Ranking antibody variants against a TfoX domain protein

The starting design is an antibody Fv modelled against a TfoX N-terminal domain-containing protein from Planctomycetota. Its CDR-H3 and CDR-L1 loops rest on an aromatic, methionine-rich patch, while acidic side chains meet the surrounding target arginines.

Target: MPYDEQLASRVRGLLQRRRGITEKKMFGGIAFLHHGNMVVGVSRDRLMVRVGLDAYEEALQEENVREFDFTGRPMRGWVVVEEPGLVHFEAVKDWTDRAFKFVQTLPKT

Starting design: VH: QVQLVQSGAEVKKPGASVKVSCKGSGYTITNDYIHWVRQAPGQRLEWIGEIDTGDGKTKYNQKFKGRVTLTVDISASTAYMELSSLRSEDTAVYYCARQDPITFPSLIDIWGQGTLVTVSS VL: DVVMTQSPLSLPVTPGEPASISCRSSQSLVNRIDDTLLNWYLQKPGQSPQLLIYGVSDRESGVPDRFSGSGSGTDFTLKISRVEAEDVGVYYCMQDLQAPWTFGQGTKVEIK

Backbone model:
Amino acid sequence: MPYDEQLASRVRGLLQRRRGITEKKMFGGIAFLHHGNMVVGVSRDRLMVRVGLDAYEEALQEENVREFDFTGRPMRGWVVVEEPGLVHFEAVKDWTDRAFKFVQTLPKT
Amino acid sequence: QVQLVQSGAEVKKPGASVKVSCKGSGYTITNDYIHWVRQAPGQRLEWIGEIDTGDGKTKYNQKFKGRVTLTVDISASTAYMELSSLRSEDTAVYYCARQDPITFPSLIDIWGQGTLVTVSS
Amino acid sequence: DVVMTQSPLSLPVTPGEPASISCRSSQSLVNRIDDTLLNWYLQKPGQSPQLLIYGVSDRESGVPDRFSGSGSGTDFTLKISRVEAEDVGVYYCMQDLQAPWTFGQGTKVEIK
């Protein structure tokens, strides 16, 4: 149930210099939000990444990536990156940056 | 601010159809799941089905399949539920409710005010 | 269909005292990403349902901290640490793991 605190710390470090970042615990994991819009979440050793609808199908084809299946169906525009895809800092950075870039296009909440 | 506003109460005879509207106010319903739920007097809430307003795809509770049709008119920011072959046991308050598929957690968080449909001879 | 069973169905309470509502599901509510999809709704008299608790224990925005949820697997509890007059209404547990999405019978909380 608990999230990997080292993964969360890496994500926090990547986002800490950005304006409007907040954190929220939910479902036993931790979410990182930009002006109220969730960017990424850490659940156990996995990263939930908001890539947006335009990037969604291509992101799903990448190694160690699968659908974010929530209420019995995939959340479109979201992917889950499994732990083998997160072992290198640069991979975590790349996913976090992609999500942040998308979320910046959204209205503040 | 963000609201779902439903059409007014209806009185129908058995065998008729009813069409309830659910209009988004303060936002456009172009990327939602809109759920329909009813509550007969003294009974629990009962899920009827949902429509994905992005592509029009529907999912129905099997109990209502064949009698219910869910549609959306994007230009009017309005979802509709039509229930045909009405029976007295269809007397209930009918609610629409929004699930935001883009924001996690994706929950049913906004409900319309309800529409009373009375079926009596 | 997942059957949701609540107890008690009627719960008269004295203001300021605690209340506890039980909900049991006919099968596990844990999804493929290890989230538990059990929610609690309150329907105040004459109003539409409103979300109180999602994911067993997470409070919706604006919900007072006197409301708490707990449980796992198939057995869940909603607690109100001190009941206030504004808390009267019917409380429903609900699962959104598997369609058709199903609600408990409701627990009517009222001031005695």

The prefixes H: and L: mark the antibody's heavy and light chains, and unprefixed residues belong to the target. Numbering is sequential along each chain. H:F104 lies against M26, F27, M38, F68, F70, M75 and W78. Salt bridges join H:E50 to R73, H:D52 to R76, L:D34 to R44 and L:R32 to D69.

All structures and binding effects here are computed, and only experiments could confirm them. Each mutant is built on and compared with the best design so far, called the incumbent.

Q: What follows from swapping I to T at position H:102, D to M at L:35 and W to L at L:101? H:I102 hydrogen-bonds through its backbone to R50 and W78, L:D35 touches F27 and F70, and L:W101 touches T71 and R73.

A: The mutant ranks far better and becomes the incumbent. H:T102 keeps the backbone bonds, L:M35 adds F68, and L:L101 only grazes R73. Nearby, H:P101 gains a backbone hydrogen bond with R76. Methionine plausibly suits the aromatic patch better than a charged aspartate, but no single swap can take the credit.

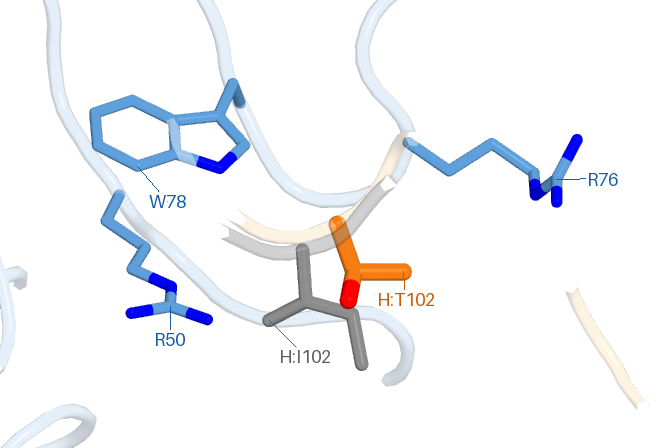
I to T at H:102, with the old side chain gray, the new one orange, and target residues R50, R76 and W78 blue. Only one of the repeated predictions is pictured each time, with dashes for its possible hydrogen bonds; some don't hold up in repeat predictions, and the text doesn't count them.

Q: What about P to V at position H:101 with S to W at H:106? The proline contacts R76, including through that backbone bond, and the serine touches M75.

A: Predicted binding is essentially unchanged, so the incumbent stays. H:V101 meets M75, and H:W106 reaches F68, F70, M75 and W78. However, H:F104 loses M75 and H:T102 loses its bond to W78, so gains and losses may cancel.

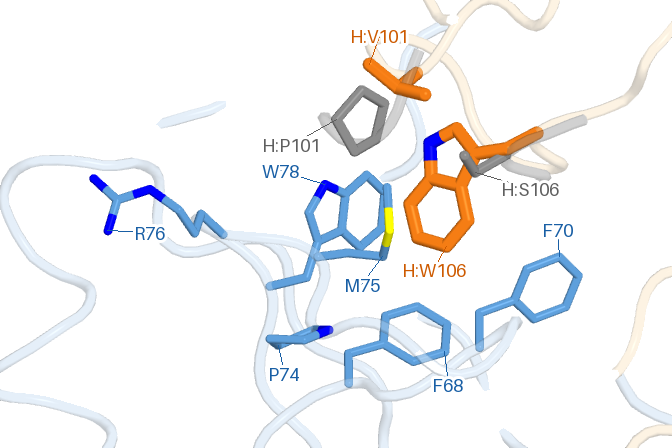
S to W at H:106 and P to V at H:101, with F68, F70, M75, R76 and W78.

Q: How does the design respond to T to K at position L:36, G to D at L:55 and D to K at L:96? L:T36 and L:G55 skim F27, while L:D96 touches T71 and forms a salt bridge with R73.

A: It ranks far worse, and the swaps are dropped. The complex cannot be modelled reliably, so new contacts are unknown. Charges beside F27 and a lysine near R73 are both possible liabilities.

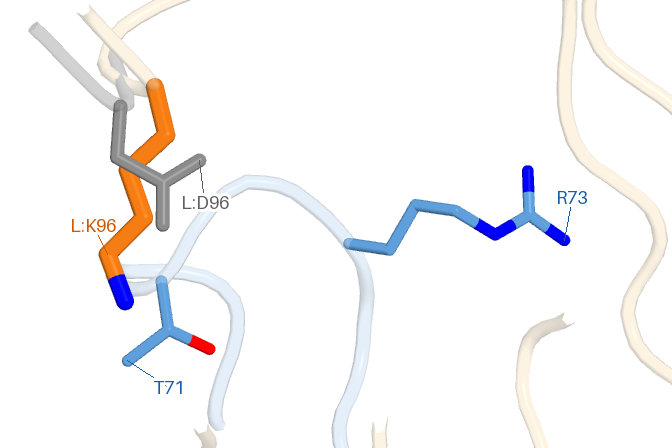
D to K at L:96, with T71 and R73.

Q: What happens with G to S at position H:56 and P to A at H:101? The glycine has no consistent target contact, and the proline rests on R76 and bonds to its backbone.

A: The pair is predicted to boost binding, and both swaps carry forward. H:S56 still has no consistent partner, and H:A101 only brushes M75 and R76. The contacts do not explain the gain.

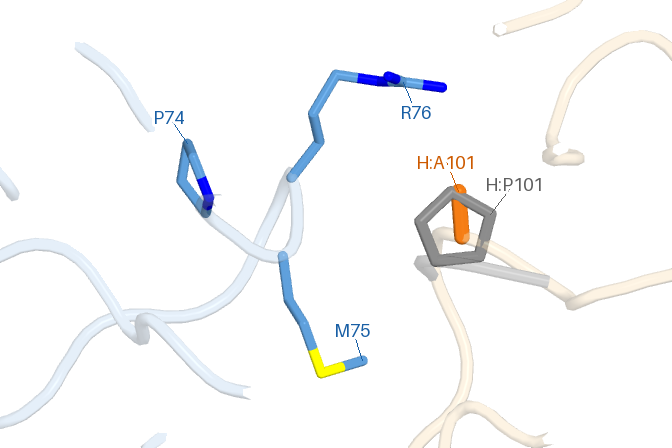
P to A at H:101, with P74, M75 and R76.

Q: How do Y to E at position H:33, A to M at H:101 and G to L at L:55 fare together? H:Y33 lies against R73, H:A101 brushes M75 and R76, and L:G55 skims F27.

A: They are predicted to destabilize the complex greatly and are discarded. H:E33 forms a salt bridge with R73, H:M101 touches R73 and M75 and bonds to the R76 backbone, and L:L55 grazes F27 and F70. Meanwhile, H:Q99 loses a hydrogen bond to T71, and L:D34 loses its packing on R44 and a salt bridge with R46. The new contacts may come at the expense of the wider fit.

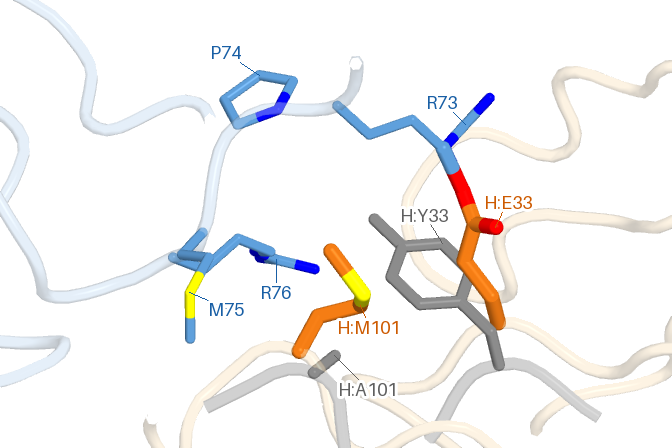
A to M at H:101 and Y to E at H:33, with R73, P74, M75 and R76.

Q: What does D to N at position H:52 do? The aspartate forms a salt bridge with R76.

A: This swap is predicted to diminish binding, so the aspartate stays. H:N52 makes no lasting target contact, and H:Q99 loses its hydrogen bond to R73. Since asparagine is about the same size, the missing charge is the likely cause.

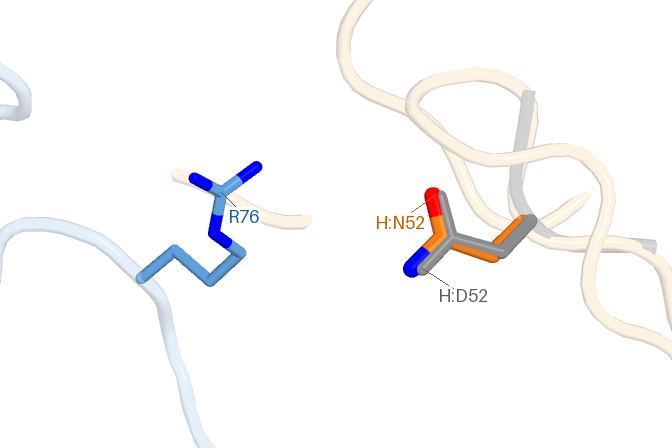
D to N at H:52, with R76.

Q: What comes of E to W at position H:50 with D to W at L:58? H:E50 pairs with R73, while L:D58 touches M26 and hydrogen-bonds to the F27 backbone.

A: The mutant ranks worse and is set aside. H:W50 lies against R73, and L:W58 against K25 and M26. Their bulk apparently fails to repay the lost salt bridge and hydrogen bond.

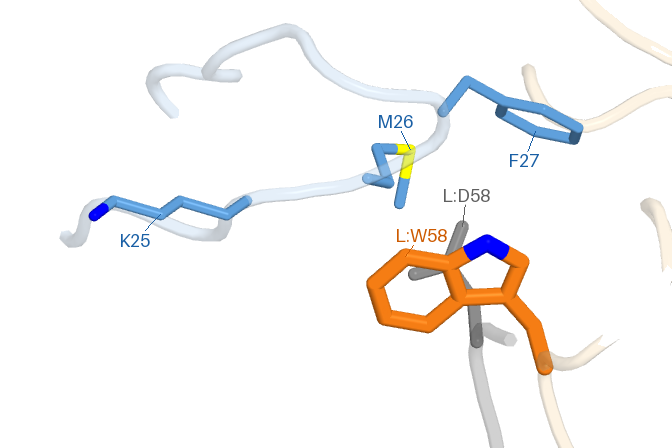
D to W at L:58, with K25, M26 and F27.

Q: What about F to R at position H:104, N to R at L:31 and D to I at L:96? H:F104 sits in the hydrophobic patch, L:N31 hydrogen-bonds to the F70 backbone, and L:D96 touches T71.

A: This combination ranks far worse, leaving the incumbent in place. No dependable binding geometry emerges. Putting a charged arginine among nonpolar side chains is probably costly, though the other swaps may contribute.

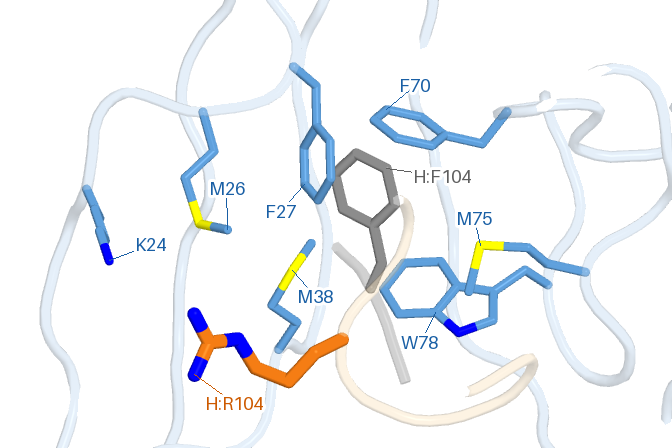
F to R at H:104, with M26, F27, M38, F70, M75 and W78.

Q: How does D to K at position L:96 fare alone? In the incumbent, the aspartate rests against T71.

A: It is predicted to destabilize the complex and is not kept. L:K96 still touches T71, but H:Q99 loses its hydrogen bonds to T71 and R73, suggesting a disturbed polar network. The drop is smaller than in the earlier triple mutant containing this swap, although the incumbent has since changed.

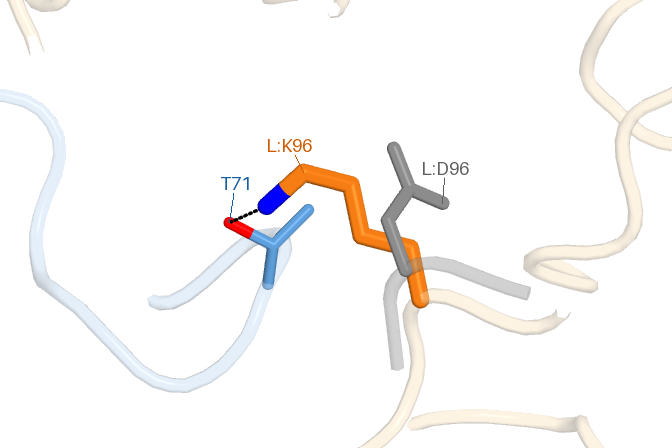
D to K at L:96, with T71.

Q: What is the effect of E to V at position H:50, where glutamate forms a salt bridge with R73?

A: The mutant ranks worse, so glutamate remains. H:V50 and H:H35 both touch R73, but the salt bridge is gone. Together with the earlier tryptophan variant, this suggests that R73 needs an acidic partner here more than a nonpolar surface.

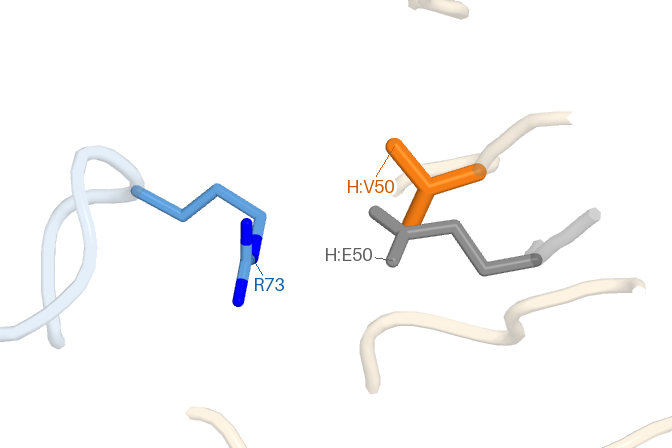
E to V at H:50, with R73.

Q: What happens with Y to W at position L:54, a framework residue lying against F27?

A: The swap is predicted to diminish binding sharply and is dropped. L:W54 still meets F27, but L:D58 loses both M26 and its bond to the F27 backbone. The larger ring may displace this neighbour, at a cost that new bonds from H:D55 to R76 and L:R32 to R46 do not offset.

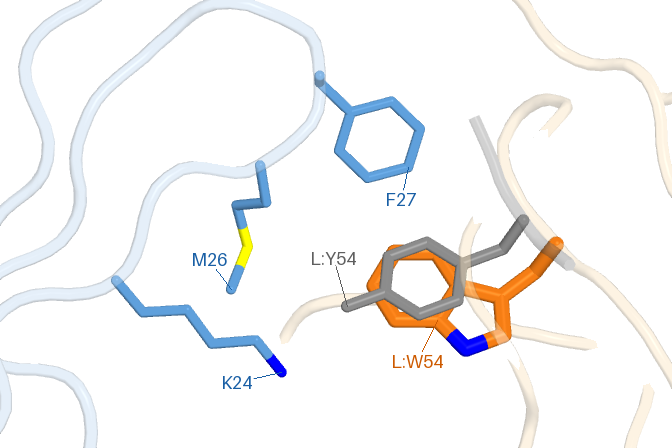
Y to W at L:54, with K24, M26 and F27.

Q: How do F to M at position H:104 and D to R at L:96 compare with the incumbent? The phenylalanine spans the hydrophobic patch, and the aspartate touches T71.

A: They rank worse, and neither is retained. H:M104 keeps most of the patch but loses M26. L:R96 touches T71, while H:Q99 loses its bond to R73. Lysine at L:96 was unfavorable alone, so the decline cannot be pinned on the methionine.

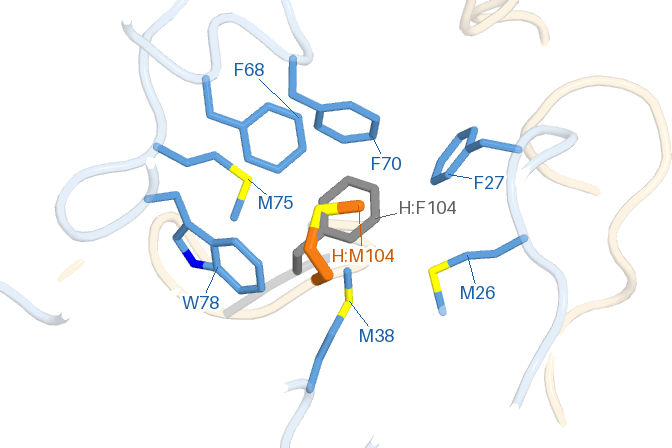
F to M at H:104, with M26, F27, M38, F68, F70, M75 and W78.

Q: What does L to W at position L:101 do? The leucine now has no consistent target contact, and tryptophan is the starting residue.

A: This swap is predicted to stabilize the complex, giving a new incumbent. L:W101 rests against T71, probably because its larger ring spans a gap that leucine leaves. This suggests that the first mutant improved despite its swap here.

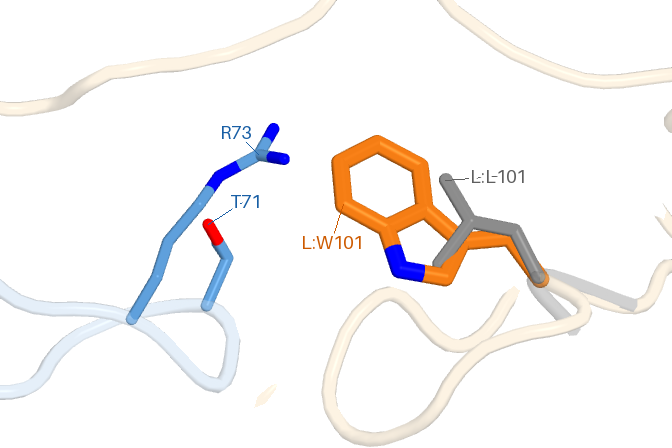
L to W at L:101, with T71 and R73.

Q: What follows from D to G at position L:96, where aspartate contacts T71?

A: The mutant ranks worse, and the incumbent stands. L:G96 hardly reaches T71, and H:Q99 loses its bond to that residue. Glycine adds no positive charge, so repulsion cannot explain every result here. Aspartate more likely helps hold the polar contacts around H:Q99 in place.

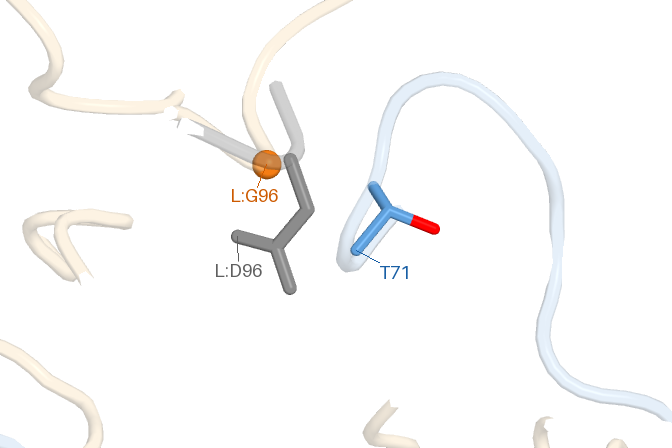
D to G at L:96, with T71.

Q: What about I to F at position L:33? The isoleucine touches F68 and hydrogen-bonds through its backbone to R46.

A: The swap is predicted to destabilize the complex severely and is left out. L:F33 touches R46, F68, D69 and V80, but the backbone bond disappears. H:Q99 loses its bond to T71, L:W101 its packing on T71, and H:S106 its packing on F70. The ring may shift how the whole antibody sits.

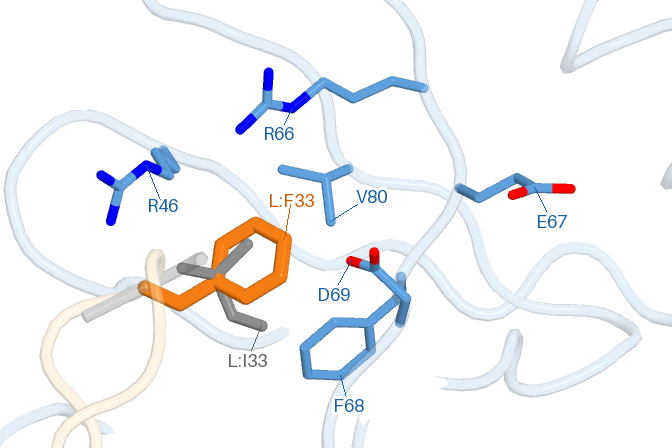
I to F at L:33, with R46, F68, D69 and V80.

The best design overall is the incumbent with L:W101 restored, which ranks far better than the start. It carries G to S at position H:56, P to A at H:101, I to T at H:102 and D to M at L:35, and its interface is predicted with confidence.

Final design: VH: QVQLVQSGAEVKKPGASVKVSCKGSGYTITNDYIHWVRQAPGQRLEWIGEIDTGDSKTKYNQKFKGRVTLTVDISASTAYMELSSLRSEDTAVYYCARQDATTFPSLIDIWGQGTLVTVSS VL: DVVMTQSPLSLPVTPGEPASISCRSSQSLVNRIDMTLLNWYLQKPGQSPQLLIYGVSDRESGVPDRFSGSGSGTDFTLKISRVEAEDVGVYYCMQDLQAPWTFGQGTKVEIK

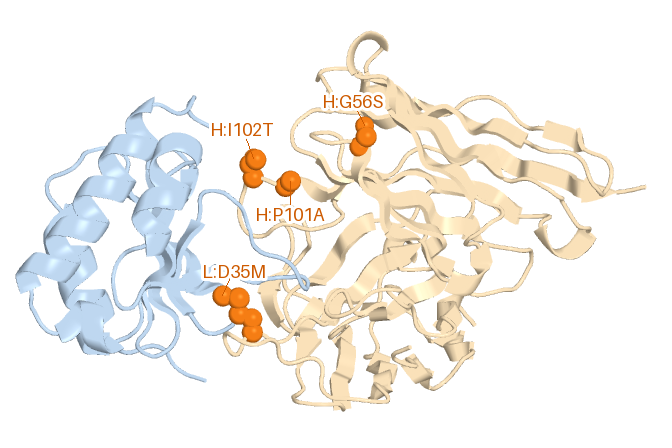
The final complex, with the target pale blue, the binder pale orange and the side chains that differ from the start as orange spheres.

Against this target, the predictions favor a nonpolar centre with a largely acidic rim. In the best design, H:F104 and L:M35 cover the patch around F27, F68 and F70, and H:T102 offers its backbone to R50 and W78, next to a small H:A101. None of these is tested alone. Single swaps support acids at H:50 for R73, at H:52 for R76 and at L:96 beside T71. They also favor tryptophan over leucine at L:101, tyrosine over tryptophan at L:54, and isoleucine over phenylalanine at L:33.

The predictions argue against removing those acids, adding bulk at L:33 or L:54 and, less certainly, placing charge in the hydrophobic patch. They generally favor preserving the hydrogen bonds of H:Q99, L:I33 and L:D58 over gaining extra contacts with a larger side chain.